Designing a minibinder for a putative Microbulbifer acetyltransferase

Target sequence: MKILRCESHHVPEVAQLFDEYRVFCGYKSDLIGTESFLTSLIDSQASTLFIAIDSECPEVMGFVNLYPSFSSLALARLWILNDLGVSNRYRGRGVSKKLIQAAIDFAKETQAIRIELKTEKRNNRARQLYQSLGFEIDCENIYYRVPC

Starting binder, 73 residues: SKKMTKEEKLKEVKRKLRQLKKMAERYDKVFKAAIKKAKKDGDEEKRKAAEAAYKRFRRMVRRLAEQILEELN

The site on the target takes in a helical stretch (Ser8 to Glu13, and Gln16), another helical patch (Leu31, Ile32, Glu35 and Thr39), strand residues Lys2 and Ile53, and loop residues Glu7, Pro58 and Glu59. The binder faces it with two helices. All structures and outcomes here are computed by a structure prediction model, and real binding may differ. Each variant alters the binder and is compared with the working design, the best one so far.

1. Q: Would you expect E25K to loosen this binder's hold on the target? A: Yes, the predicted hold loosens. The change reverses a charge on the binder's first helix, but neither Glu25 nor Lys25 keeps steady contact with the target, so the contacts do not explain the loss.

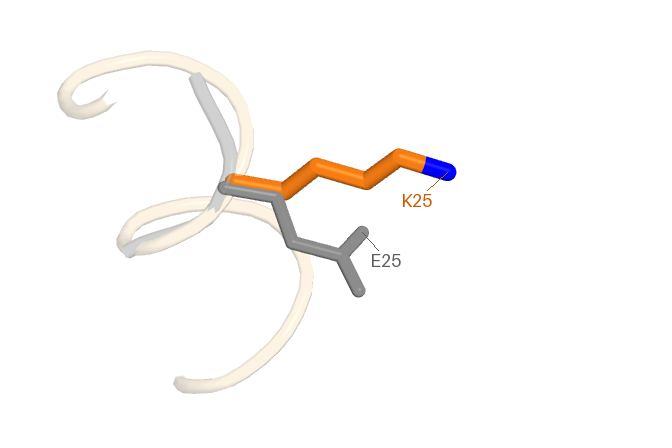
E25K, with the old side chain in gray and the new in orange; target residues, blue in these close-ups, are too distant to appear here. Each close-up shows one of several predicted models, with close polar atoms joined by dashes; the description keeps to bonds found in a majority of the models.

2. Q: Can you say whether L64F raises predicted binding? A: It doesn't; it lowers it. Leu64, on the binder's second helix, rests against the target's Leu31, and Phe64 does too. The aromatic ring finds no new partner, though that alone does not explain the decline.

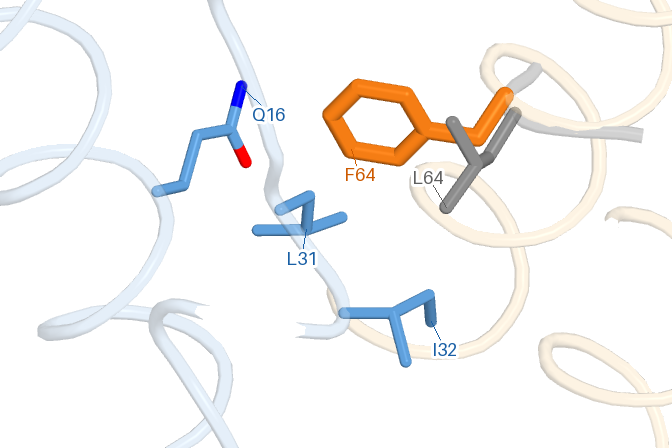
L64F beside target residues Gln16, Leu31 and Ile32.

3. Q: What verdict would you give M60L for binding the target? A: Unfavourable; predicted binding goes down. Met60 on the second helix lies against the target's Pro12, Gln16 and Leu31. With leucine, the model cannot place the binder reliably. A flexible, unbranched methionine may fit among these residues better than a shorter, branched side chain.

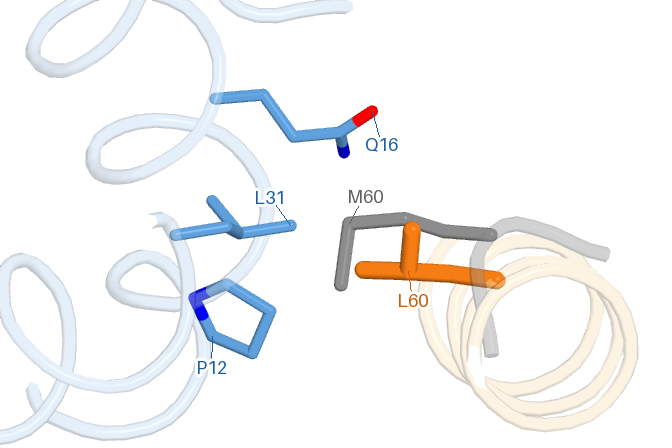
M60L with target residues Pro12, Gln16 and Leu31.

4. Q: In the computational model, do A53N, R56S and F57M together tighten or loosen the complex? A: They loosen it greatly, leaving no dependable binding position. All three sit on the second helix. Ala53 only grazes the target's Glu13, and Phe57 covers its Pro12. Arg56 forms a salt bridge with Glu13, hydrogen-bonds to the Pro58 backbone and leans on Glu59. Serine lacks that charge and reach, a plausible cost, but the changes are not tested separately.

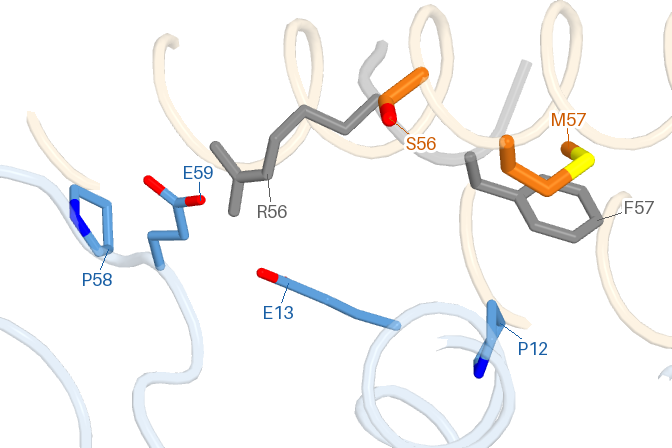
R56S and F57M with target residues Pro12, Glu13, Pro58 and Glu59.

5. Q: Is the combination of E45L, R56Q and L64I deleterious to predicted binding? A: Yes, severely, and the binder's placement becomes uncertain. Leucine and glutamine are uncharged, so neither can renew the salt bridges from Glu45 to the target's Lys2 and from Arg56 to its Glu13. The side chain facing the target's Leu31 also changes shape. The lost charge pairs may matter, but no single change can be blamed.

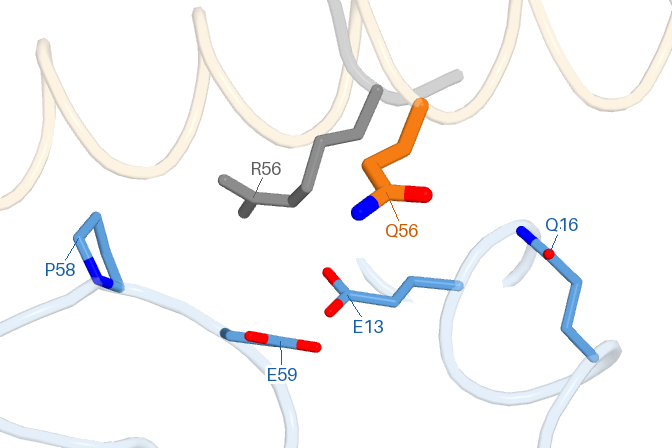
R56Q with target residues Glu13, Gln16, Pro58 and Glu59.

6. Q: How would you classify the effect of V30I, A53R and R62K on predicted affinity: enhancing, neutral or detrimental? A: Enhancing. Where Ala53 just brushes the target's Glu13, Arg53 lies along His9, His10 and Glu13 and hydrogen-bonds to His9 and the Pro58 backbone. Ile30 keeps valine's contacts with the target's Ser8 and His9, and position 62 has no lasting contact either way. A long, positive side chain seems suited to this polar, acidic patch, although its contribution is not isolated. All three changes enter the working design.

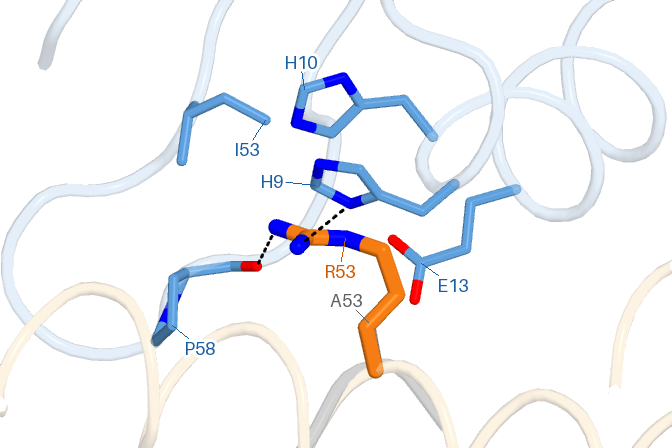
A53R with target residues His9, His10, Glu13, Ile53 and Pro58.

7. Q: Would you expect Y27H to loosen the binder's hold? A: Yes, the modelled hold loosens sharply, and no trustworthy arrangement emerges. Tyr27 on the first helix nestles against the target's Val11, Pro12 and Glu35 and hydrogen-bonds to Glu35 and Thr39. Histidine can also form hydrogen bonds, but its smaller ring probably cannot span the same partners.

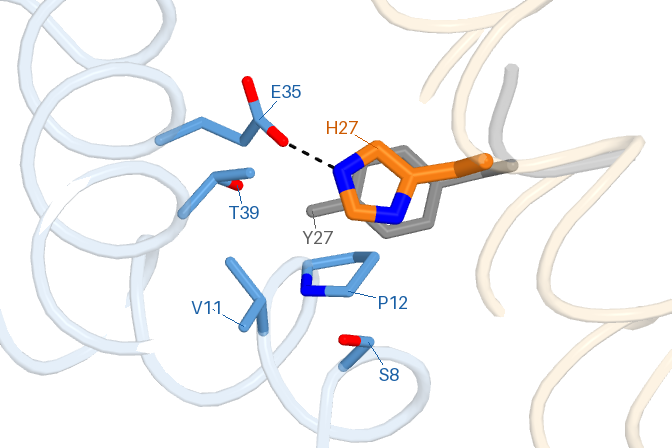
Y27H with target residues Ser8, Val11, Pro12, Glu35 and Thr39.

8. Q: Can you say whether R53A, L64V and E66K raise predicted binding? A: They don't; they lower it greatly. Ala53 keeps none of arginine's contacts with the target's His9, His10, Glu13 and Pro58, and Val64 scarcely reaches its Leu31. Position 66 has no steady partner before or after. A new hydrogen bond from the binder's Arg63 to the target's Gln16 does not compensate. This fits an important role for Arg53, though the other changes may share the cost.

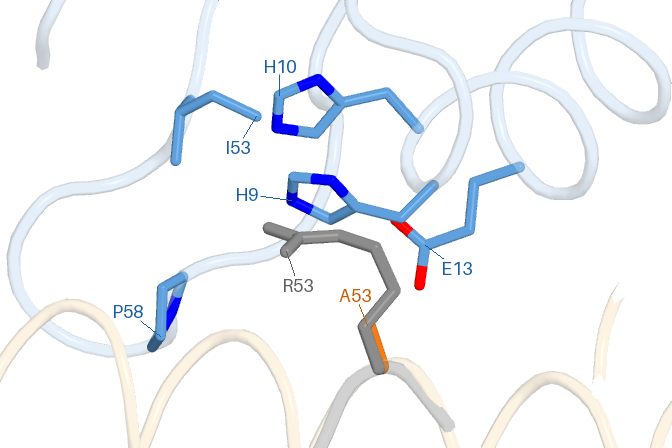
R53A with target residues His9, His10, Glu13, Ile53 and Pro58.

9. Q: What verdict would you give F57T? A: Unfavourable; computed binding goes down. Thr57 still meets the target's Pro12, but elsewhere Tyr27 loses its hydrogen bond to the target's Thr39, Arg53 its hydrogen bond to His9, and Glu45 its salt bridge to Lys2. Aromatic rings stack well on proline, so Phe57 may seat the binder in a way that supports these other contacts.

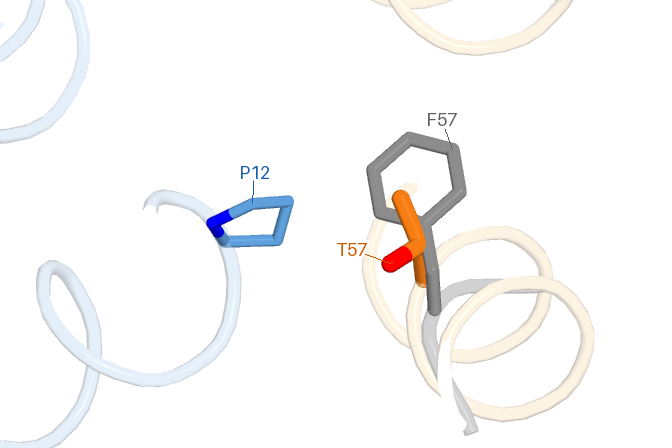
F57T beside the target's Pro12.

10. Q: In the model, do Q19M, R26N and E45D tighten or loosen the complex? A: They loosen it greatly, and the binder cannot be positioned with confidence. In the working design, Gln19 skims the target's Ile32, while Arg26 and Glu45 form salt bridges with its Glu35 and Lys2. Asparagine removes the charge at 26, and aspartate shortens the reach at 45. Either could hurt, but their effects cannot be separated from that of Met19.

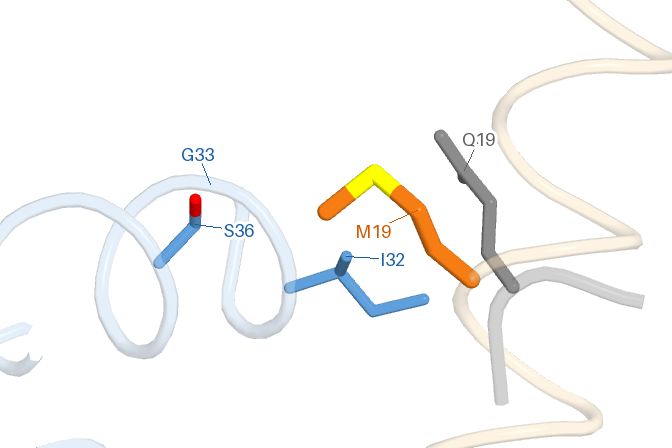
Q19M with target residues Ile32, Gly33 and Ser36.

11. Q: Are Q19F, R26Y and Y27I together deleterious to predicted binding? A: Yes, strongly, with no reliable fit to the target. On the first helix, a bulky ring replaces the glutamine near the target's Ile32. Tyr26 cannot form arginine's salt bridge with the target's Glu35, and Ile27 cannot form tyrosine's hydrogen bonds to Glu35 and Thr39. Depriving Glu35 of polar partners is a likely cause, though the combination leaves this unproven.

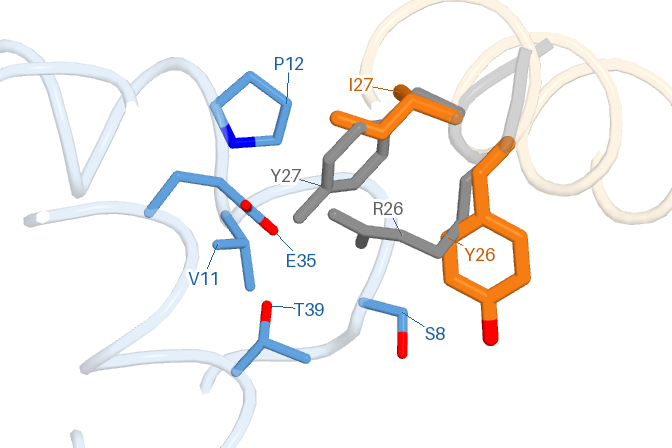
Y27I and R26Y, overlaid on the working design's pose, with target residues Ser8, Val11, Pro12, Glu35 and Thr39.

12. Q: Is the effect of K16E on modelled affinity enhancing, neutral or detrimental? A: Detrimental. Both side chains at this first-helix position make only glancing contact with the target's Ile32, and the distant salt bridge from the binder's Glu45 to the target's Lys2 disappears. Extra negative charge may suit this acidic site poorly, but the local contacts give no clear explanation.

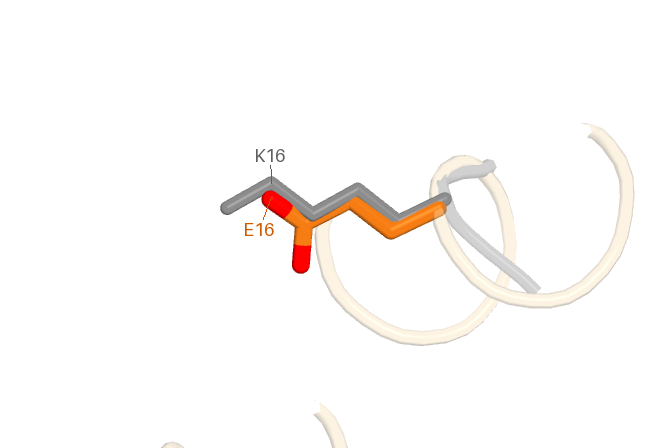
K16E, with no target residue near enough to be drawn.

13. Q: Would you expect F31H, R53K and L64F to loosen the binder's hold? A: Yes, the predicted hold is much looser. His31 gives up phenylalanine's contacts with the target's His9 and Pro12, and Lys53, although positive, keeps none of arginine's. The binder shifts, with Phe64 now against the target's Gln16, Leu31, Ile32 and Glu35. Binder residues Lys16 and Met23 settle on Ile32, and Lys16 pairs with the target's Asp30. Meanwhile, Arg26 loses its salt bridge to Glu35, and Tyr27 loses its hydrogen bond to Glu35 and its contact with Val11. The new contacts apparently cannot replace the old, whichever change drives the shift.

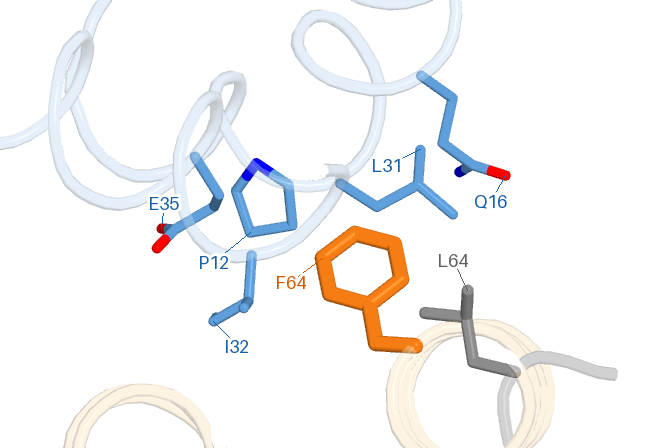
L64F with target residues Pro12, Gln16, Leu31, Ile32 and Glu35.

14. Q: Can you say whether L64W raises predicted binding? A: It doesn't; binding is about flat, and Leu64 stays. Trp64 retains contact with the target's Leu31 and adds a hydrogen bond to its Gln16, while the binder's Met60 reaches Glu13. In exchange, the binder's Phe31, Ala34 and Glu45 part from Pro12, His9 and Lys2, respectively. Gains and losses seem to cancel. Since tryptophan is tolerated, size alone cannot explain phenylalanine's result here.

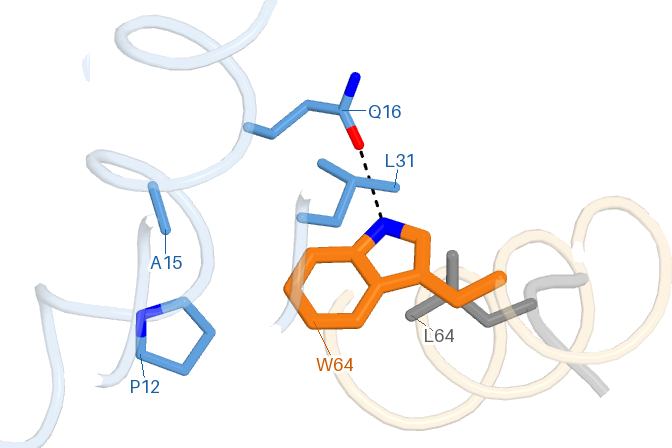
L64W with target residues Pro12, Ala15, Gln16 and Leu31.

15. Q: What verdict would you give Y27F? A: Very unfavourable; predicted binding falls steeply, and the model no longer settles on a placement. Phenylalanine keeps the ring but lacks the hydroxyl that lets Tyr27 hydrogen-bond to the target's Glu35 and Thr39. Together with Y27H, this suggests that the position needs both the ring's reach and a polar tip.

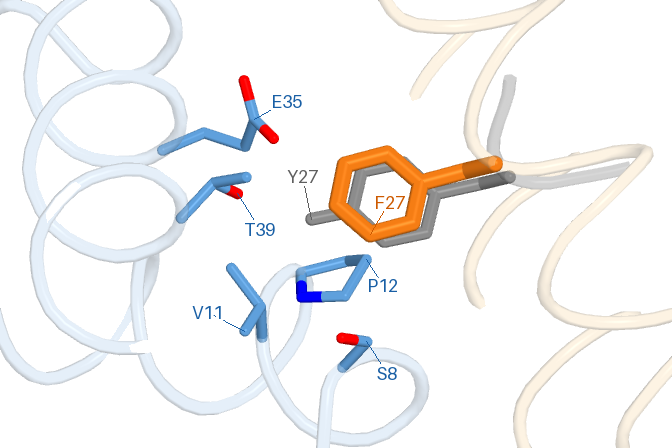
Y27F with target residues Ser8, Val11, Pro12, Glu35 and Thr39.

16. Q: In the model, does M23E tighten or loosen the complex? A: It loosens it greatly, leaving the binding position in doubt. Met23 on the first helix lies against the target's Glu35. Glutamate would put a negative charge beside that acid, and the likely repulsion could disturb the nearby contacts made by the binder's Arg26 and Tyr27.

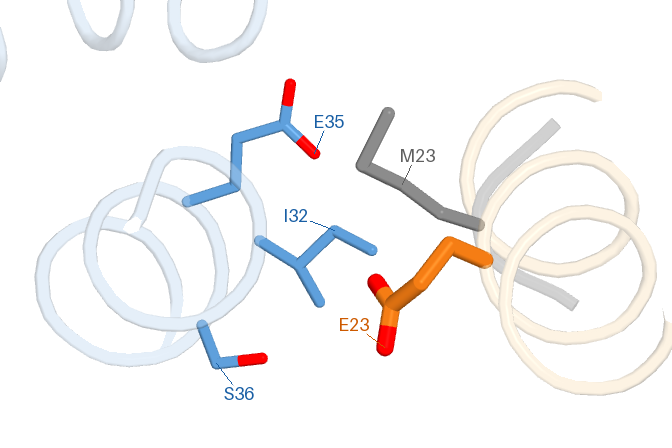
M23E with target residues Ile32, Glu35 and Ser36.

17. Q: Is A50V deleterious to predicted binding? A: No, it is advantageous and joins the working design. Ala50 on the second helix has no steady target contact, whereas Val50 lightly touches the target's His9. The binder's Lys46 regains the salt bridge to Glu7 seen in the starting design, while its Phe31 loses contact with Pro12. The extra bulk may adjust how the helix sits, since so light a touch hardly explains the gain.

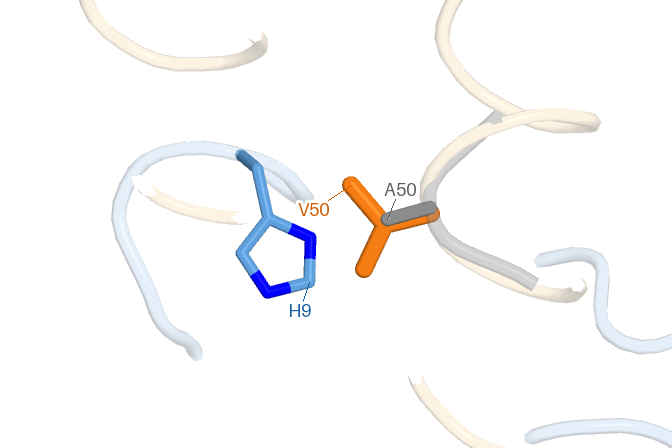
A50V beside the target's His9.

The best design overall carries V30I, A50V, A53R and R62K. It is predicted to bind far better than the starting design, and its interface is modelled with confidence.

Final sequence: SKKMTKEEKLKEVKRKLRQLKKMAERYDKIFKAAIKKAKKDGDEEKRKAVEARYKRFRRMVKRLAEQILEELN

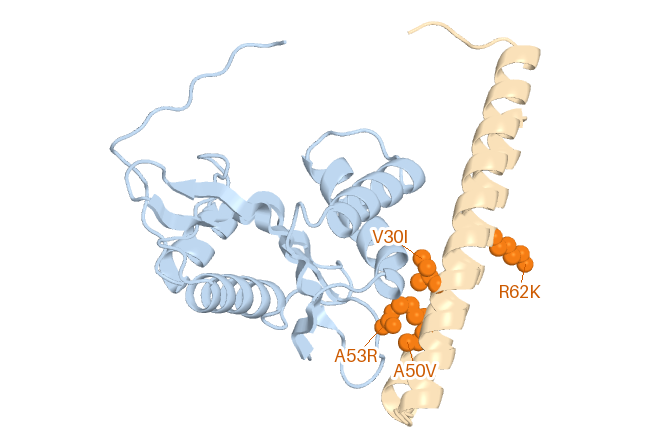
The whole final complex, with the target in pale blue, the binder in pale orange and the side chains that differ from the start as orange spheres.

For this target, the predictions favor a binder that combines hydrophobic packing with well-placed polar contacts. On the first helix, they favor tyrosine at 27, with its ring against the target's Val11 and Pro12 and its hydroxyl toward Glu35 and Thr39. Uncharged Met23 and positive Arg26 also meet Glu35, while Ile30 and Phe31 cover His9. On the second helix, they favor valine at 50 near His9, an aromatic ring at 57 over Pro12, flexible methionine at 60 between Pro12 and Leu31, and leucine or tryptophan at 64 against Leu31.

The favored design also points Arg53 and Arg56 toward the target's Glu13 and Pro58 backbone, and pairs Glu45 with Lys2 and Lys46 with Glu7. Support for the arginines and Glu45 comes from combined changes, so their individual worth is less certain. The predictions argue against acids at 16 or 23, lysine at 25, threonine at 57, leucine at 60, phenylalanine at 64, and even close substitutes for Tyr27.